The target was a bacterial VOC domain-containing protein.

Target sequence: MPAPATVASPVVTCLRYRNASAAIEWLVHAFGFEAQRIVPGPADTIVHAQLTLGSGMIMLASVTDTPFSRYMKQPDEVGGVETQSVYLVVADPDQAYRDAQAAGAEILIDIADADYGGRGFSCRDPEGHIWSVGSYDPWQ

Starting minibinder sequence: DEDEEMRRELAEAIREFVEAIREQEAGEEGSIERVARAQATLNAVAEKYLDLPNYPRFLQELLRSVDPDDALVVWHVLFN

The two are predicted to dock like this:
Amino acid sequence: MPAPATVASPVVTCLRYRNASAAIEWLVHAFGFEAQRIVPGPADTIVHAQLTLGSGMIMLASVTDTPFSRYMKQPDEVGGVETQSVYLVVADPDQAYRDAQAAGAEILIDIADADYGGRGFSCRDPEGHIWSVGSYDPWQ
Amino acid sequence: DEDEEMRRELAEAIREFVEAIREQEAGEEGSIERVARAQATLNAVAEKYLDLPNYPRFLQELLRSVDPDDALVVWHVLFN
């Protein structure tokens, strides 16, 4: 099934954070995401957020009790791991590395050149979601 | 009947939630609390009816009747 004709980035990852407002600020500072849409809730919660990085997008929200939430666990509920992670293509992985460290990321794989091309690192954000960031562009 | 009640309650909860998020995005005072109340109602209605056989179809039909950008937020709330 082809992607819809007008969708620039048909894969949109949905993330859940206990403190989504802090996560938005962290993602902006660490990786340069831009908030496209934020629907805030009470007590500094986020009902819905759309963050862009270039043509890409992620969605995120504060953890809530919904009928669907029984299928969704946070990293600390499953032993501090994930079953999937996010790869970000960036032009300057060394700058991203410095920004992520300045934001307090836990570096999991130190920045290095990759044999397959490009340069990158992997880290854990404040709530344990795993991000890999590199200059290797799978589309090229 | 139960299906008729479900459709009416779900439609009203969706309408109220969509109106609340539009008010919040327009910067109206008190909108955060109205979004919170509408979200709680939407979740409660969904929880009440999610096991009925026609729930997925009615939800899909209702979401098709609202602006896609609003439908996205409703979907995200219910499936988050």
């Amino acid at each position: 099934m082809p992607a819809p004709a007008t969708v620039a980035s048909p894969v949109v990852t949905c993330l859940r954070y206990r403190n989504a407002s802090a996560a938005i600020e962290w993602l902006v500072h660490a990786f340069g995401f831009e908030a496209q849409r934020i629907v805030p809730g009470p007590a500094d919660t986020i009902v819905h957020a759309q963050l862009t990085l270039g043509s890409g997008m992620i969605m995120l929200a504060s953890v809530t009790d919904t009928p669907f939430s029984r299928y969704m666990k946070q990293p600390d509920e499953v032993g501090g791991v994930e079953t999937q992670s996010v790869y970000l293509v960036v032009a300057d992985p060394d700058q991203a590395y410095r920004d992520a460290q300045a934001a307090g990321a836990e570096i999991l794989i130190d920045i290095a050149d990759a044999d397959y091309g490009g340069r990158g690192f992997s880290c854990r954000d404040p709530e344990g979601h795993i991000w890999s960031v590199g200059s290797y562009d799978p589309w090229q | 009947d139960e299906d008729e009640e479900m459709r009416r309650e779900l439609a009203e909860a969706i309408r109220e939630f969509v109106e609340a998020i539009r008010e919040q995005e327009a910067g109206e005072e008190g909108s955060i609390e109205r979004v919170a109340r509408a979200q709680a109602t939407l979740n409660a209605v969904a929880e009440k009816y999610l096991d009925l056989p026609n729930y997925p179809r009615f939800l899909q039909e209702l979401l098709r009747s609202v602006d896609p950008d609003d439908a996205l937020v409703v979907w995200h709330v219910l499936f988050n």

Nothing here was measured; every structure and every effect on binding was a computed prediction.

The first candidate changed Glu33 to Tyr and Ala36 to Val, both in the binder's second helix. Glu33 had no steady contact with the target, while Ala36 rested against the target's Pro42. The binder bearing these edits was predicted to stick less well than the starting design, and both were dropped. Tyr33 found no lasting partner, and Val36 still met the proline. A branched side chain may have fitted awkwardly there, though either edit could have been responsible.

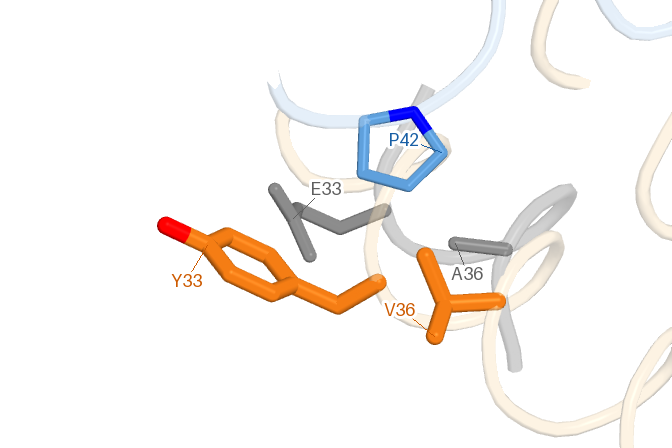
Ala36 to Val and Glu33 to Tyr with the target's Pro42, showing old side chains in gray, new ones in orange and target residues in blue. The close-ups each come from a single predicted structure, whose polar contacts are dashed; the text counts only contacts that most of the models share.

The second candidate changed Glu47 to Leu and Asn80 to Glu. Glu47, in the second helix, grazed the target's Pro67. Asn80, the binder's terminal residue, lay against the target's Arg16, hydrogen-bonded to it through its own backbone, and also bonded to the backbone of the target's Ser62. Carrying these edits, the binder was expected to attach far less firmly. Leu47 settled on the proline, which the binder's Leu50 no longer reached. Glu80 kept the backbone bond and met the target's Cys14 and Phe68, but lost the bond to Ser62. A new backbone bond from the binder's His76 to the target's Arg16 did not compensate. Glutamate lacks asparagine's side-chain hydrogen-bond donor, a plausible part of the cost.

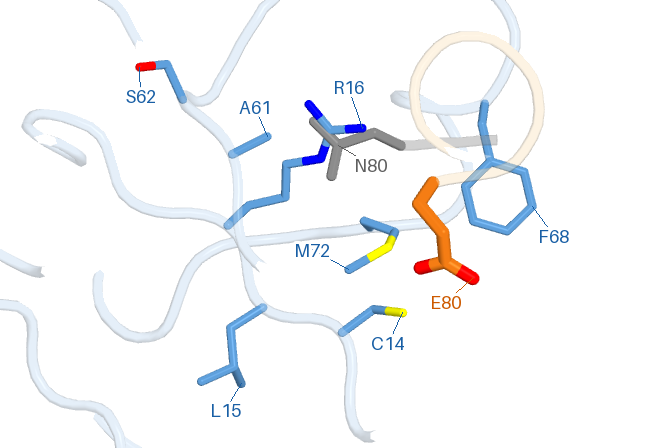
Asn80 to Glu, with target residues including Cys14, Arg16, Ser62 and Phe68.

The third candidate changed His76 to Phe in the binder's fourth helix. The histidine hydrogen-bonded to the target's His48 and nestled against that residue, Met59 and Leu60, all on target strands. This variant was one to drop, with far worse predicted binding. It could not be placed reliably on the target, so no new contacts could be read. Phenylalanine retains a ring but has no nitrogens in it, which suggested that the polar interaction mattered.

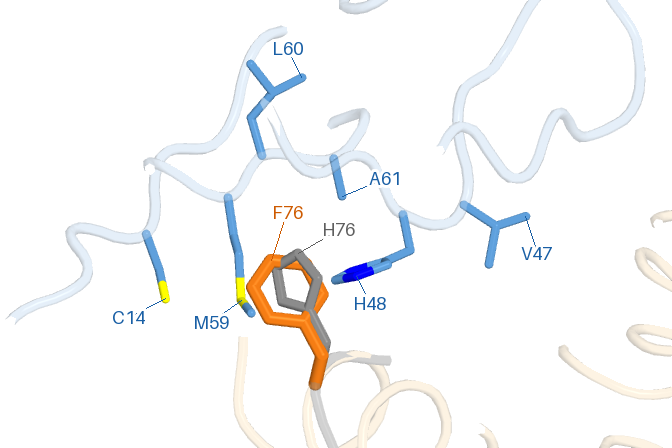
His76 to Phe, with target residues including His48, Met59 and Leu60.

The fourth candidate changed Gln24 to Glu in the first helix and Asn43 to Leu in the second. Gln24 leaned on the target's Pro40, and Asn43 only brushed the target's Thr66 and Pro67. Following these edits, the target was predicted to be bound better, and this became the best design so far. Glu24 kept the proline contact, while Leu43 sat against the threonine. Leucine may have provided a better nonpolar fit to that loop, although the added charge at position 24 could also have helped.

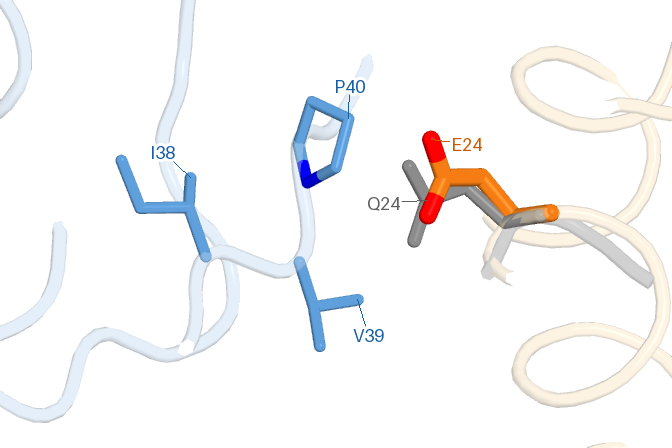
Gln24 to Glu, with the target's Ile38, Val39 and Pro40.

The fifth candidate changed His76 to Leu and Val77 to Ser. His76 held its hydrogen bond and packing on the target's strands, while its helix neighbor Val77 skimmed the target's Val47 and Thr66. Within the binder, these changes greatly decreased predicted affinity. No dependable bound arrangement emerged. Leucine, like phenylalanine, could not supply the histidine's hydrogen bond, though the serine may have added to the damage.

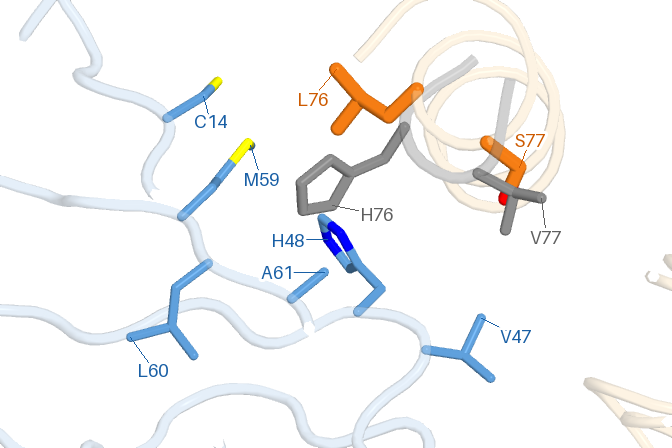
His76 to Leu and Val77 to Ser, with target residues including Val47, His48, Met59 and Leu60.

The sixth candidate changed Leu43 back to Asn and His76 to Phe. Leu43 touched the target's Thr66, and His76 the target's His48, Met59 and Leu60. The binder bearing this pair was modelled as sticking far worse than the best design so far. Asn43 lay on the target's Pro67. Phe76 kept the histidine's neighbors and added the target's Cys14 and Ala61, but made no hydrogen bond. Nearby, the binder's Leu72, Trp75 and Asn80 lost their respective contacts with the target's His48, Cys14 and Ser62. Wider packing apparently could not replace a well-placed polar ring.

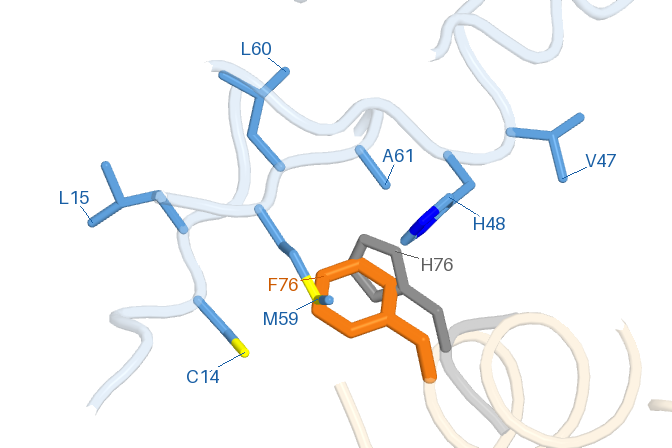
His76 to Phe, with target residues including Cys14, His48, Met59, Leu60 and Ala61.

The seventh candidate changed only Ala36 to Trp, where the binder's small methyl group met the target's Pro42. Carrying this edit, the binder was predicted to attach less firmly. Trp36 touched the same proline and gained no other partner. As with valine earlier, the result hinted that extra bulk was unwelcome where the second helix passed this target loop.

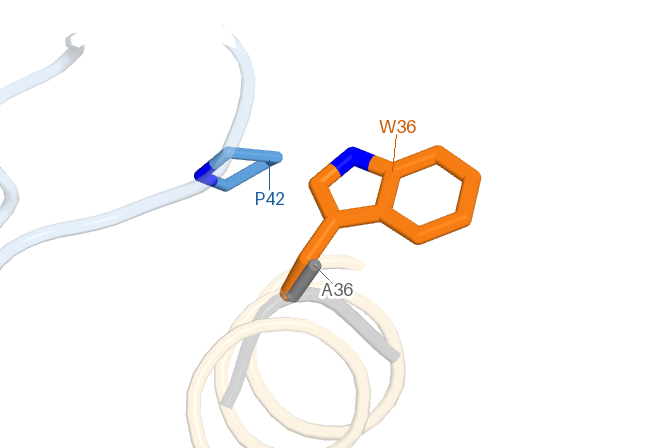
Ala36 to Trp, with the target's Pro42.

The eighth candidate changed Glu25 to Ala and Gln39 to Phe. Glu25, in the first helix, formed a salt bridge with the target's Arg37, and Gln39, in the second, lay against the target's Val47. This variant was set aside, as its computed binding was worse. Phe39 kept the valine contact, but Ala25 had no steady partner, and the binder's Asn80 lost hydrogen bonds to the target's Ser62 and Thr64. Removing the charge pair was a likely cost, though the edits were not separated.

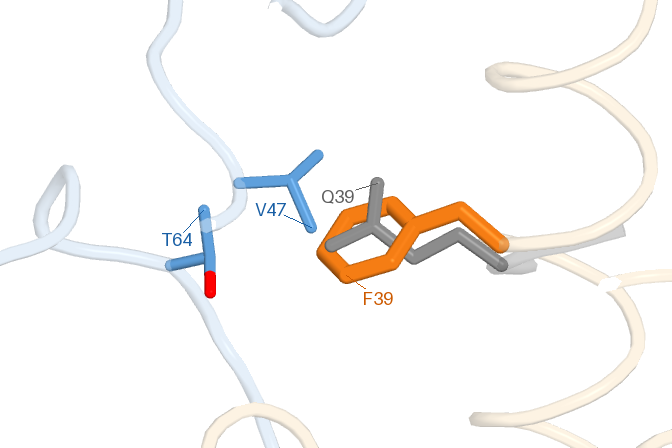
Gln39 to Phe, with the target's Val47 and Thr64.

The ninth candidate changed Ile32 to Trp in the second helix. In the best design so far, Ile32 fitted against the target's Pro40 and Gly41. Following this edit, the target was expected to be bound less well. Trp32 lay on the target's Pro42 instead, and the binder's Gln39 came away from the target's Val47. The large ring may have shifted how the helix sat along the loop.

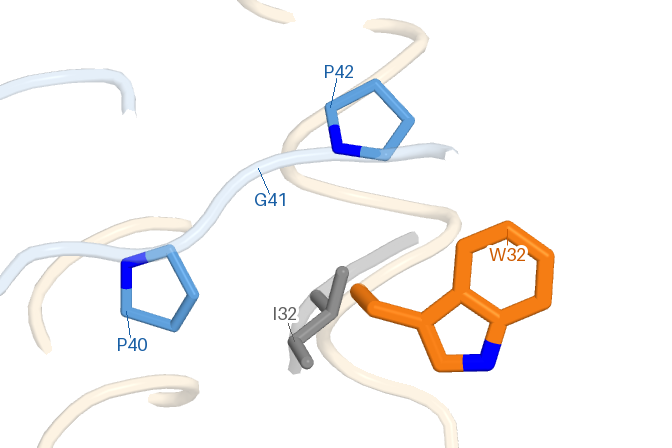
Ile32 to Trp, with the target's Pro40, Gly41 and Pro42.

The tenth candidate combined Ile32 to Trp with Asn80 to Phe. Ile32 touched the target's Pro40 and Gly41, while Asn80 at this stage hydrogen-bonded to the target's Arg16, Ser62 and Thr64. Together, the changes sharply lowered the binder's modelled affinity. The complex was too uncertain for its contacts to explain why. Since the tryptophan alone had cost less, losing the asparagine's polar side chain probably added to the harm.

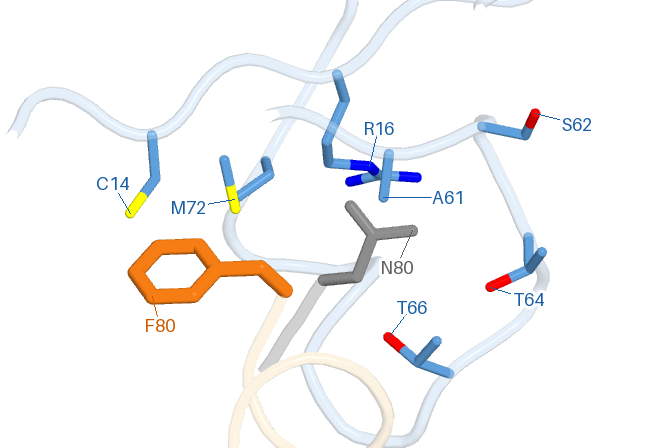
Asn80 to Phe, with target residues including Arg16, Ser62 and Thr64.

The eleventh candidate changed Val35 to Ile and Asp69 to Ala. Val35, in the second helix, lightly touched the target's Pro40 and Val47. Asp69, in the fourth, hydrogen-bonded through its backbone to the target's Arg37. The binder bearing both edits was predicted to stick better, and it became the best design so far. Ala69 preserved the bond, which needed no particular side chain. Ile35 remained at the fringe, now also grazing the target's Val39. These small differences did not clearly explain the gain or assign it to either edit.

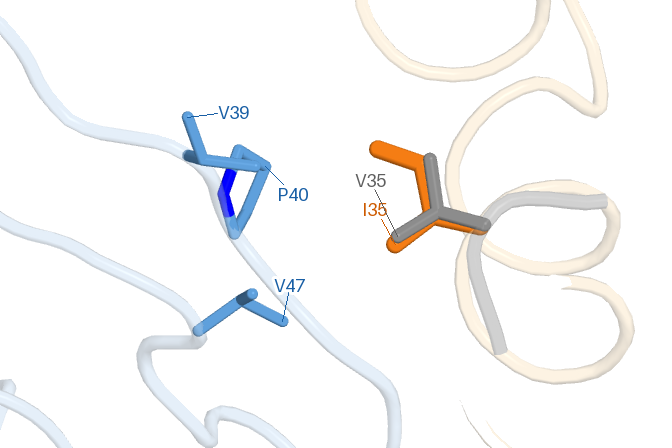
Val35 to Ile, with the target's Val39, Pro40 and Val47.

The twelfth candidate changed Asn80 to Tyr. Asn80 now hydrogen-bonded to the target's Ser62 backbone and Thr64, and through its own backbone to the target's Thr66. Carrying the tyrosine, the binder was computed to attach much less firmly. Tyr80 traded those bonds for a backbone bond to the target's Arg16 and packing against the target's Cys14, Phe68 and Met72. The binder's Trp75 and Phe79 lost their holds on that cysteine and phenylalanine. The ring thus seemed to displace existing contacts while giving up the amide's bonds.

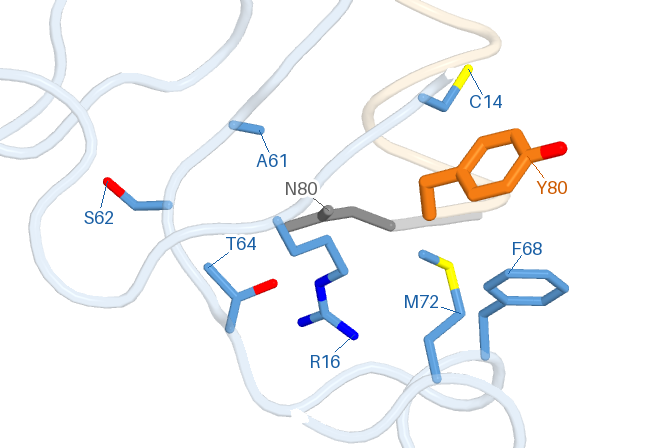
Asn80 to Tyr, with target residues including Cys14, Arg16, Phe68 and Met72.

The thirteenth candidate changed Ile32 to Met and Asn80 to His. Ile32 lay on the target's Pro40 and Gly41, and Asn80 bonded to the target's Ser62, Thr64 and Thr66. This variant was discarded, with far weaker predicted binding. Met32 kept the isoleucine's partners, whereas His80 turned to the target's Cys14 and Met72, with a backbone bond to the target's Arg16. That pointed toward position 80, where polarity without asparagine's shape appeared insufficient.

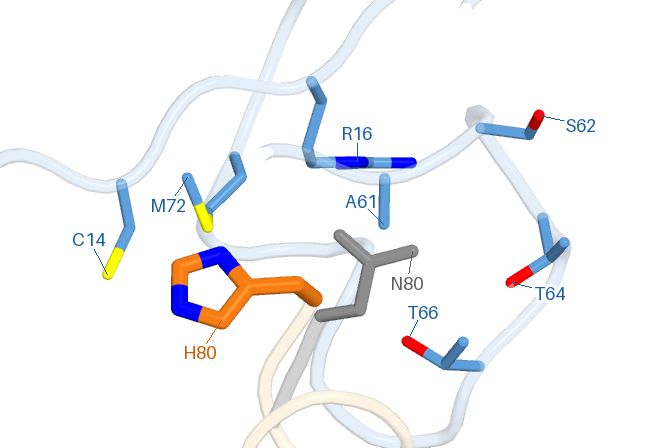
Asn80 to His, with target residues including Cys14, Ser62, Thr64, Thr66 and Met72.

The fourteenth candidate paired Ile21 to Trp with Asn80 to His. Ile21, in the first helix, rested on the target's Val39, and Asn80 held the bonds just described. Following these edits, the target was predicted to be bound far worse. Trp21 kept the valine and reached the target's Arg37, which lost its salt bridge to the binder's Asp70. His80 behaved as before. Either disturbance could have hurt, although the histidine was common to both poor results.

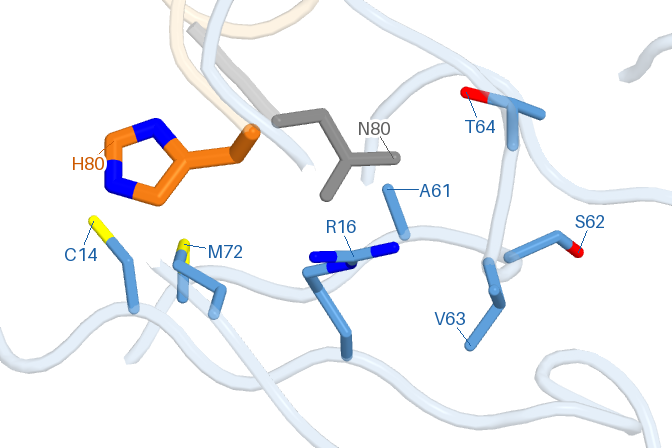
Asn80 to His, with target residues including Cys14, Arg16, Ser62, Thr64 and Met72.

The fifteenth candidate changed Ala36 to Gly, removing the methyl group that met the target's Pro42. Within the binder, this change increased predicted affinity, and it was carried forward. Gly36 scarcely reached the proline, but the binder's Ile32 now packed against it. Glycine usually costs a helix some stability, yet here it may have allowed a closer approach, consistent with the poorer results for valine and tryptophan.

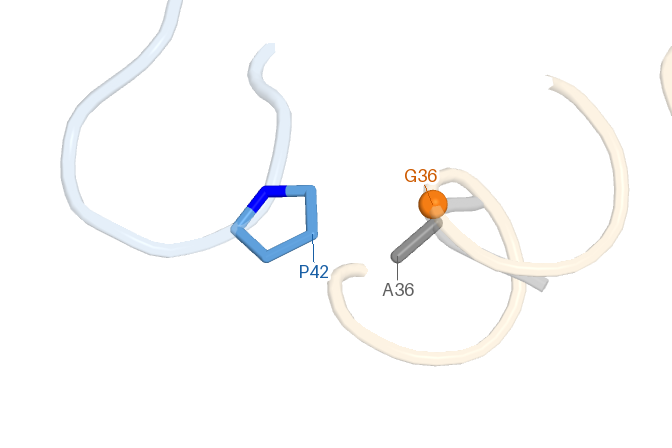
Ala36 to Gly, with the target's Pro42.

The sixteenth candidate changed Leu72 to Ile in the fourth helix, where leucine touched the target's His48 and Met59. The binder bearing this edit was expected to stick about as well as the best design so far, so leucine stayed. Ile72 retained only the methionine contact, suggesting that this position tolerated a modest change in nonpolar shape.

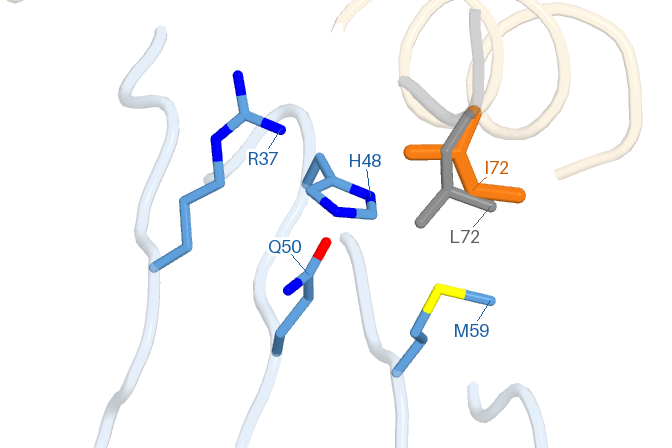
Leu72 to Ile, with the target's Arg37, His48, Gln50 and Met59.

The best design overall was the fifteenth candidate, predicted to bind far better than the start and with a confidently modelled interface. It carried Gln24 to Glu, Val35 to Ile, Ala36 to Gly, Asn43 to Leu and Asp69 to Ala.

Final sequence: DEDEEMRRELAEAIREFVEAIREEEAGEEGSIERIGRAQATLLAVAEKYLDLPNYPRFLQELLRSVDPADALVVWHVLFN

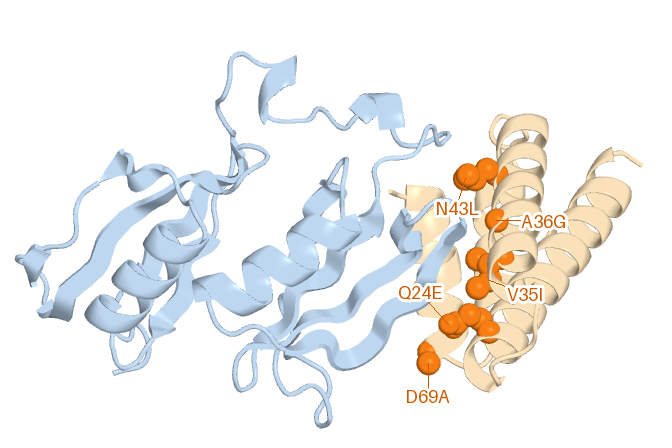
The whole final complex, with the target in pale blue, the binder in pale orange and side chains that differ from the start as orange spheres.

Above all, the predictions favored two polar anchors on the binder: His76, bonded to the target's His48 and packed against its Met59 and Leu60, and Asn80, bonded to the target's Ser62, Thr64 and Thr66. Every candidate that replaced either fared far worse. Around them, the binder's nonpolar Leu72, Val73, Trp75 and Phe79 covered the target's Cys14, Val39, His48, Met59 and Phe68, while its acidic Glu25 and Asp70 paired with the target's Arg37.

Along the target's loop from Pro40 to Pro42, the predictions favored isoleucine at binder position 32 and glycine at 36. The binder's Glu24 and Leu43 were supported only as a pair, as were Ile35 and Ala69. The models argued against crowding that loop with large rings, and against trading the anchors' hydrogen bonds for more nonpolar contact.